Target, Armadillo repeat-containing protein 7 from Ecdysozoa: MFSTKKRLIERTGYNNVGRYDYLKLLSTEFKTTSSTDGKRQVLGNLANFAYDPVNYEYIRLLNIIDLFLCVLSDSDRILVRFSIGGICNLCSDPINKEYILRNRGVALVFSLLQSPDEETVLSAITTLMFLITDASRSEIITPAVIGQLEIFKNSTNKRIQNLAIIFLRDHCGEN

Starting minibinder: MPRRLSARAPIPEPSEGEALYRITVDLDENGYVSAVTARRIEDGEEIQLPPQAQQELWSMTPEELKAELAELEAAA

Predicted complex (target, then binder):
């Protein structure tokens, strides 16, 4: 199912409640609820708000990047999927990218390449590509990352395969 | 045999508005995506698509890609 048009056009948080206050409410609910299903619903909503750049400043003010980074190590694969999706959406912004790089983002995201969840792997590959800067290249383009991408290049999963081919071609070229 | 496809799409701006962009997709010899770029139609400025939108386009099969671009153009 293709969602590119929906994501490009759809905006979240346009209701009468302020964006900051609503994101604060969601962030607080995630931290305080004891319900597994409640955590999943709230985190999924937070990750969707990360799709829209109008929310980036609010997300930074509320420390939601830290929340996503922390959850990347969670045992609940659904929470991890939502968190890496949120980080992926945020990581193209220069301020967010620098914050993620300074806060162990590369190591945390690299570990997700071993996930059995397709969406998690796709988001992790994409996030690593978007985190590459002149300064971060040597931290990201390592033998370990290249080795994993070479494995993915031979994957039967065509979505993962094509992402790995693009990554290797654009960022890991021999000459 | 097309090596490049494109479609117009509205994309959210940081200022809560939308601008019209041309999304251009380069294809390899097997019809899979090799590159995606987006340019604002008003001024030609190249922008970065939202990363998950770029991820979806990068990972589409040739059939999915044709359908997606046609749908985007129809809505533009």
């Amino acid at each position: 199912m293709f969602s590119t048009k929906k994501r490009l056009i759809e905006r979240t948080g346009y209701n009468n409640v302020g964006r900051y206050d609503y994101l604060k409410l969601l962030s607080t609910e995630f931290k305080t609820t004891s319900s597994t299903d409640g955590k999943r619903q709230v985190l999924g909503n937070l990750a969707n708000f990360a799709y829209d750049p109008v929310n980036y400043e609010y997300i930074r003010l509320l420390n939601i990047i830290d929340l996503f980074l922390c959850v990347l190590s969670d045992s609940d694969r659904i929470l991890v999927r939502f968190s890496i999706g949120g980080i992926c959406n945020l990581c193209s912004d220069p301020i967010n990218k620098e914050y993620i790089l300074r806060n162990r983002g590369v190591a945390l995201v690299f570990s997700l390449l071993q996930s059995p969840d397709e969406e998690t792997v796709l988001s992790a590959i994409t996030t690593l590509m978007f985190l590459i800067t002149d300064a971060s290249r040597s931290e990201i383009i390592t033998p370990a990352v290249i080795g994993q991408l070479e494995i993915f290049k031979n994957s039967t999963n065509k979505r993962i395969q094509n992402l790995a081919i693009i990554f290797l071609r654009d960022h890991c070229g021999e000459n | 045999m097309p090596r490049r496809l494109s479609a117009r799409a509205p994309i959210p701006e940081p200022s809560e508005g939308e601008a019209l962009y041309r999304i251009t997709v380069d294809l390899d010899e097997n019809g899979y995506v090799s590159a995606v770029t987006a340019r604002r139609i008003e001024d030609g400025e190249e922008i970065q698509l939202p990363p998950q939108a770029q991820q979806e386009l990068w990972s589409m099969t040739p059939e999915e890609l044709k359908a997606e671009l046609a749908e985007l153009e129809a809505a533009a």

All structures and binding effects here are predicted by computation, not measured in a laboratory.

## Mutant 1

Problem: With the starting binder as the reference, what does V33L/Q55L do?

Solution: Predicted binding is much weaker. The backbone hydrogen bond at binder loop position 33 moves from target Asn162 to Arg169. In the first helix, Leu55 keeps glutamine's contacts with target Leu122 and Thr126 but loses its hydrogen bonds to Ser123 and Thr126. This pair alone cannot show which edit is responsible.

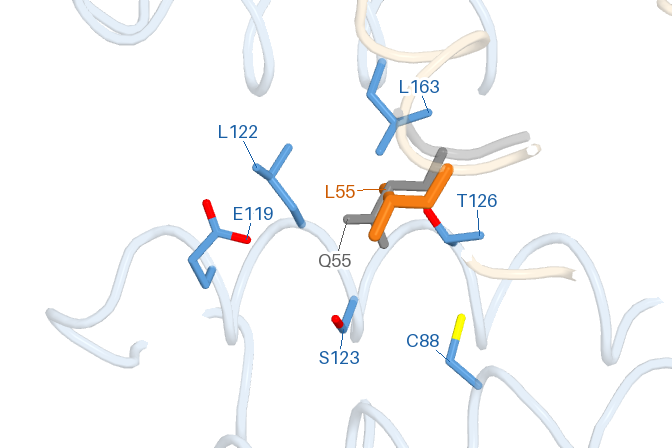
Q55L near target Leu122, Ser123 and Thr126, with the old side chain gray, the new one orange and target residues blue. Only one of the repeated predictions is pictured each time, with dashes for its possible hydrogen bonds; the text goes by what most predictions agree on, which may be fewer bonds.

## Mutant 2

Problem: How does P51K/E56L fare?

Solution: The predicted effect is strongly negative, and the mutant cannot be placed reliably. In the reference's first helix, Pro51 nestles against target Cys88, Asn89, Ser92 and Phe130, while Glu56 hydrogen-bonds to target Thr4 and pairs with Arg7. Lysine may fit proline's site poorly, and leucine cannot make glutamate's polar bonds.

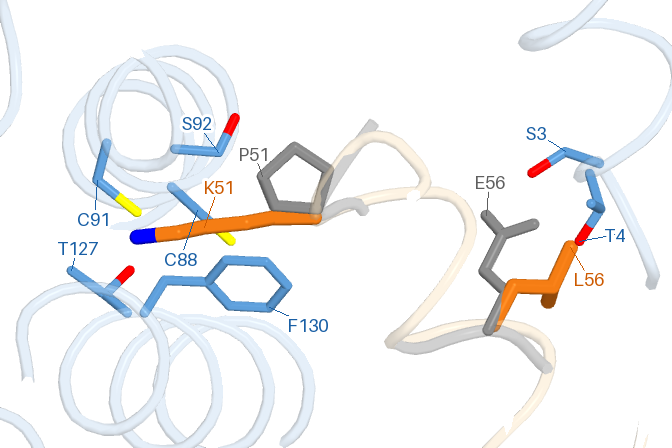
P51K/E56L overlaid on the reference pose, near target Thr4, Cys88, Ser92 and Phe130.

## Mutant 3

Problem: What follows from E16M/V33W?

Solution: Predicted binding is weaker. Glu16, on the binder's second strand, forms a salt bridge with target Arg19 and touches Val54, whereas neutral Met16 finds no lasting partner. The binder repositions, and Trp33 reaches target Ile166, which may not make up for the lost charge pair.

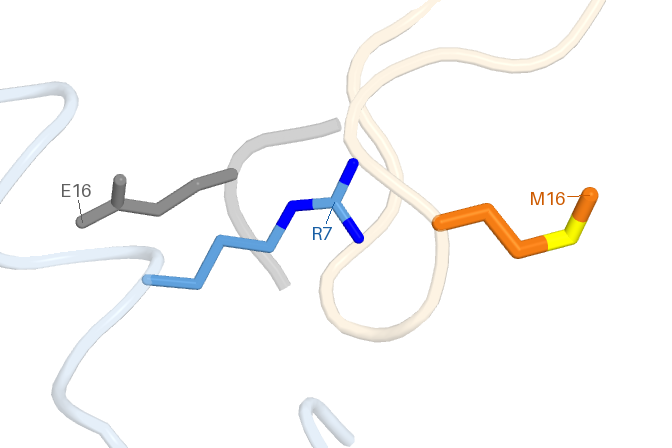
E16M near target Arg7, with the old binder overlaid on the new pose.

## Mutant 4

Problem: What does P51E do alone?

Solution: It makes predicted binding far weaker, leaving no dependable pose. Binder Pro51 therefore matters in itself. Its compact, uncharged ring probably suits the site between target Cys88 and Phe130 better than a longer, charged side chain, and may also help start the helix.

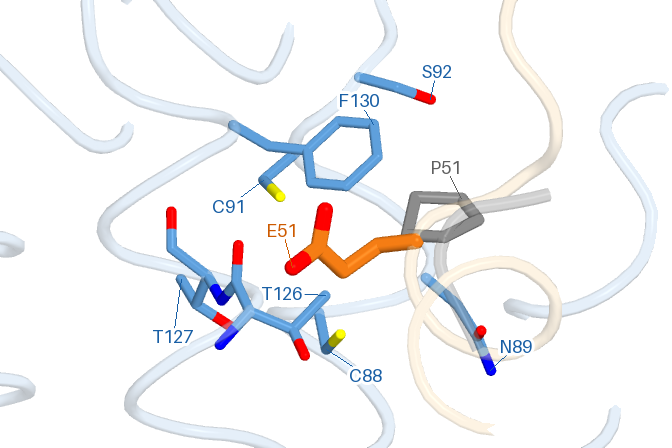
P51E overlaid on the reference pose, near target Cys88, Asn89, Ser92 and Phe130.

## Mutant 5

Problem: How does P51W/E64Q compare with the reference?

Solution: Its predicted effect is sharply negative, with placement uncertain. Glutamine cannot keep the salt bridge from Glu64, in the binder's second helix, to target Arg159. Still, every replacement for Pro51 has been larger and has fared badly, suggesting limited room there.

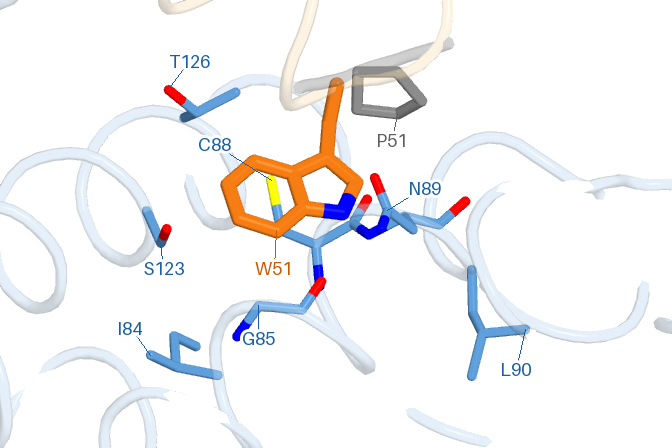
P51W overlaid on the reference pose, near target Gly85, Cys88, Asn89 and Thr126.

## Mutant 6

Problem: What is the effect of I23F/Y32A?

Solution: Predicted binding is about the same. On the binder's second strand, Ile23 only grazes target Leu8, while Phe23 meets target Phe2. In the loop, Ala32 gives up tyrosine's contact with target Asn162 and merely brushes Arg169. The changes may cancel, or both may matter little. The reference stays.

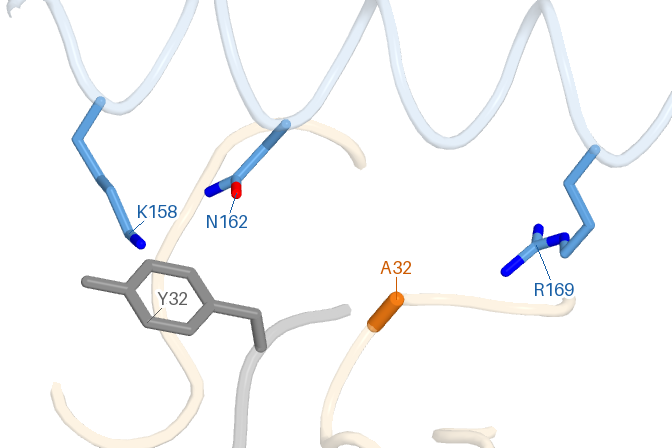
Y32A near target Lys158, Asn162 and Arg169.

## Mutant 7

Problem: What happens with Q55L/L57S?

Solution: Predicted binding becomes much weaker, and no trustworthy pose emerges. Besides removing Gln55's hydrogen bonds, this mutant replaces binder Leu57, which rests against target Thr4. Small, polar serine could weaken that contact or the binder's own helix.

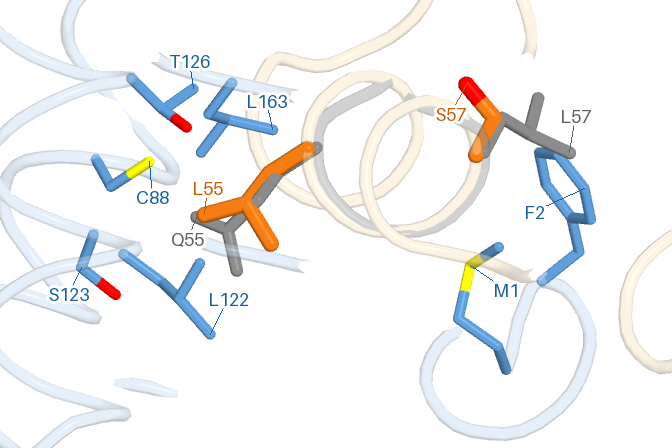
Q55L/L57S near target Met1, Phe2, Leu122 and Thr126.

## Mutant 8

Problem: What does S34V do on the binder's third strand?

Solution: The predicted effect is neutral, and the edit is not kept. Serine and valine both hydrogen-bond to target Arg169 through their backbone, which probably explains why the side chain makes little difference.

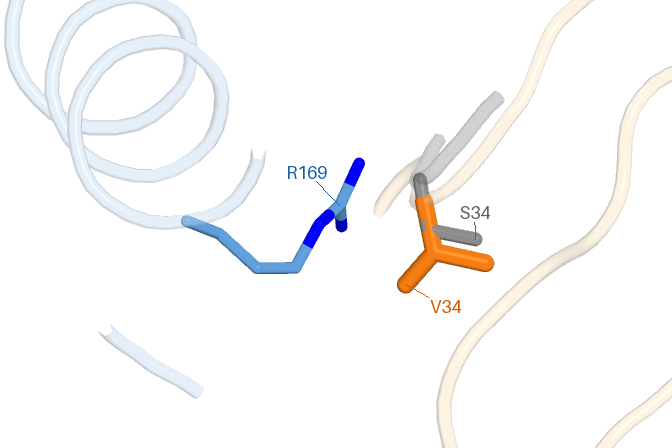
S34V beside target Arg169.

## Mutant 9

Problem: How does V33E/E64K fare?

Solution: Predicted binding is far weaker, without a reliable pose. Glutamate puts a charge on the binder loop where Val33's backbone bonds to target Asn162. Lysine reverses the charge that paired with target Arg159 and may be repelled. Either edit could be responsible.

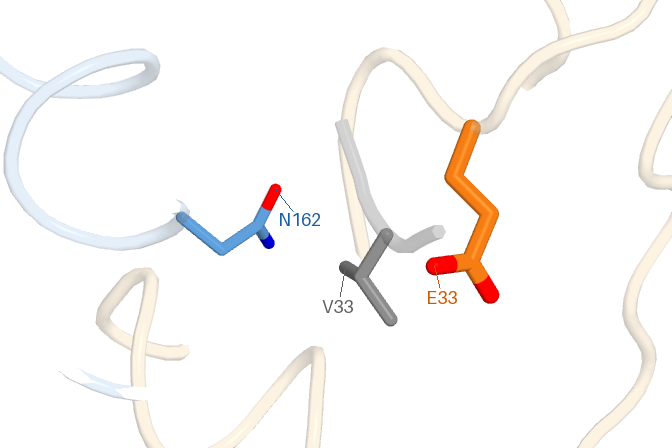
V33E overlaid on the reference pose, near target Asn162.

## Mutant 10

Problem: What does Q55L do alone?

Solution: The predicted effect is positive, and this mutant becomes the reference. Leu55 gives up glutamine's hydrogen bonds but stays against target Leu122 and Thr126, a patch that apparently prefers a nonpolar partner. Elsewhere, binder Asp28 gains a salt bridge to target Arg169, and binder Val33's backbone bonds to that arginine too. The losses in mutants 1 and 7 now point to V33L and L57S, at least alongside Leu55.

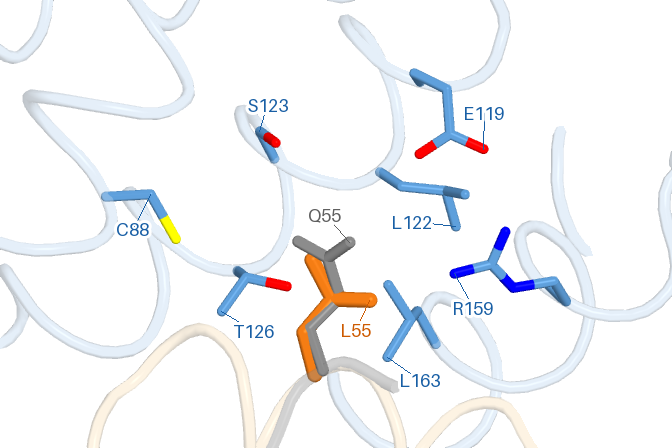
Q55L near target Leu122, Ser123, Thr126 and Leu163.

## Mutant 11

Problem: What follows from D28K/S59Q?

Solution: The predicted effect is strongly negative, and the pose is unresolved. Lysine puts a positive charge where the binder loop's Asp28 paired with target Arg169. In the first helix, Ser59 fits against target Arg159 and Leu163 and hydrogen-bonds to Arg159 and Asn162, so the longer glutamine may crowd it.

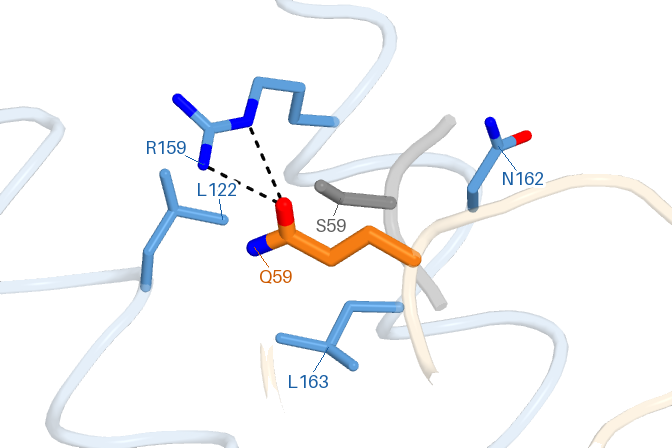
S59Q near target Arg159, Asn162 and Leu163.

## Mutant 12

Problem: What does D28N do?

Solution: Predicted binding is essentially unchanged, so the reference stays. Binder Asn28 loses the salt bridge and only skims target Asn162, while binder Ser34 regains its backbone bond to target Arg169. The bridge seems dispensable, so mutant 11 more likely suffered from charge reversal or from Gln59.

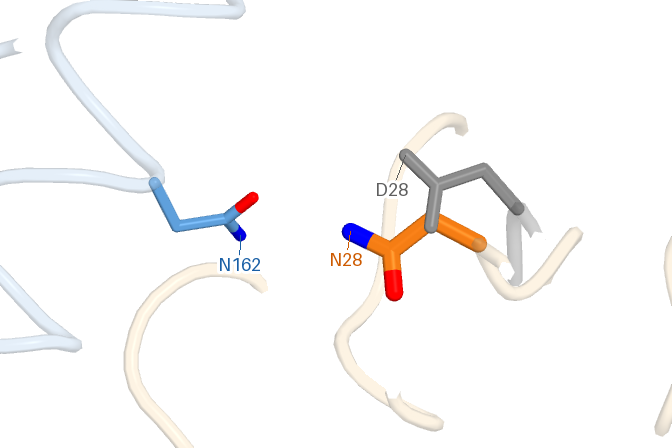
D28N near target Asn162, with the old binder overlaid on the new pose.

## Mutant 13

Problem: How does E18N/V33I compare?

Solution: It has much weaker predicted binding. Neither residue at binder strand position 18 holds a persistent target contact, and Ile33 keeps the backbone bond to target Arg169. Binder Trp58 loses touch with target Leu163, but the contacts do not clearly explain so large a drop.

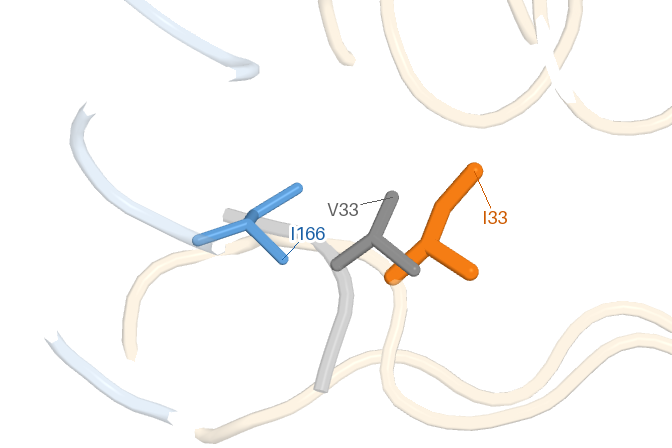
V33I near target Ile166.

## Mutant 14

Problem: What is the effect of Y32I/Q52M?

Solution: Predicted binding is stronger, making this the new reference. The binder settles differently, with Ile32 against target Ile165 and Ile166, where tyrosine touched Asn162 and Ile165. In the first helix, Met52 meets target Cys88 and Asn89, whereas glutamine lay against target Tyr51. Better nonpolar contact is a plausible cause, though neither edit is tested alone.

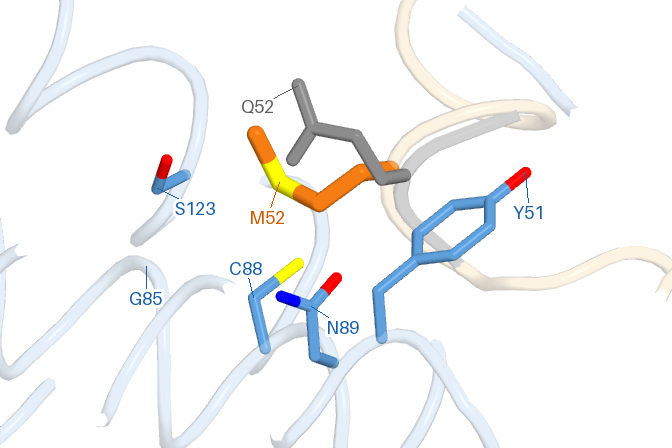
Q52M near target Tyr51, Gly85, Cys88 and Asn89.

## Mutant 15

Problem: What happens with E16D/E64N?

Solution: The predicted effect is positive, and both edits enter the reference. Binder Asp16 keeps the salt bridge to target Arg19, adds one to Arg11, and touches Asn16 and Val54. Binder Asn64 gives up the bridge to target Arg159 without a stable replacement. The shorter acid's fit between arginines may drive the gain, but the edits are not separated.

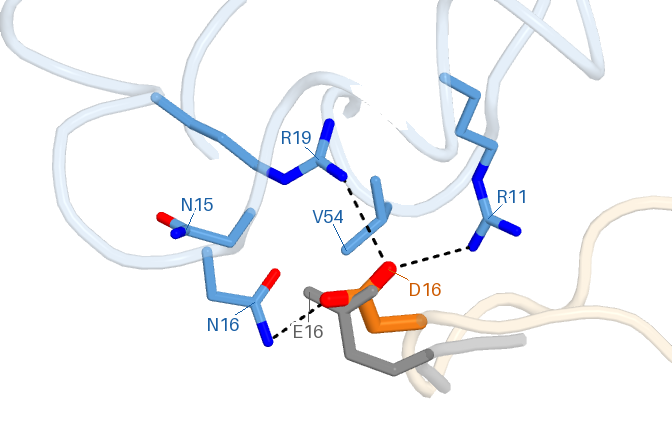
E16D near target Arg11, Asn16, Arg19 and Val54.

## Mutant 16

Problem: What does E71D do in the binder's second helix?

Solution: Predicted binding hardly moves, and the edit is not kept. Neither acid engages the target consistently, so shortening the side chain probably changes little.

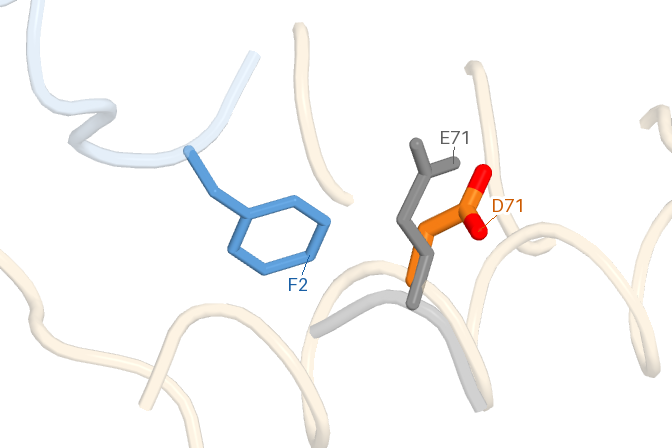
E71D near target Phe2.

## What the predictions favor

The best design is mutant 15, carrying E16D/Y32I/Q52M/Q55L/E64N. Its modelled interface is confident, and its predicted binding is far stronger than that of the start.

Final sequence: MPRRLSARAPIPEPSDGEALYRITVDLDENGIVSAVTARRIEDGEEIQLPPMAQLELWSMTPENLKAELAELEAAA

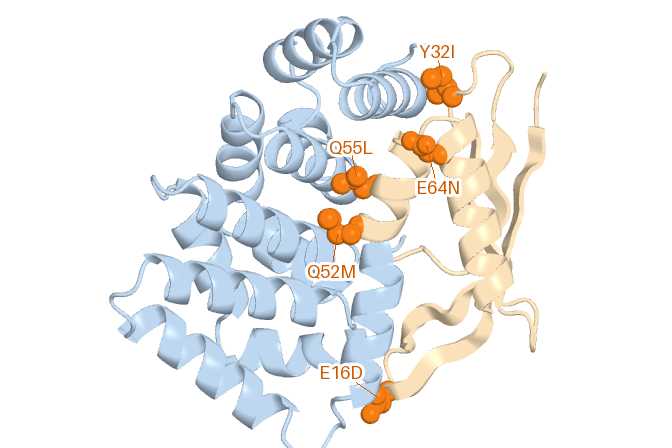
The final complex, with the target pale blue, the binder pale orange and side chains that differ from the start as orange spheres.

The predictions favor a largely nonpolar face on the binder's first helix: compact Pro51 against target Cys88 and Phe130, Met52 beside target Cys88, and Leu55 against target Leu122 and Thr126. Binder Trp58, never edited, covers target Met129, Phe130, Leu163 and Ile166, and small, polar Ser59 hydrogen-bonds to target Arg159 and Asn162.

On the flanks, they favor a short acid at binder position 16 for target Arg11 and Arg19, and an aliphatic residue at 32 for target Ile165 and Ile166. The salt bridges from binder positions 28 and 64 appear optional.

The predictions argue against large or charged replacements for Pro51, and against changing Val33 or putting serine at 57, although those last edits appear only in pairs. With similar doubt, they disfavor glutamine at 59 and lysine facing the target's arginines.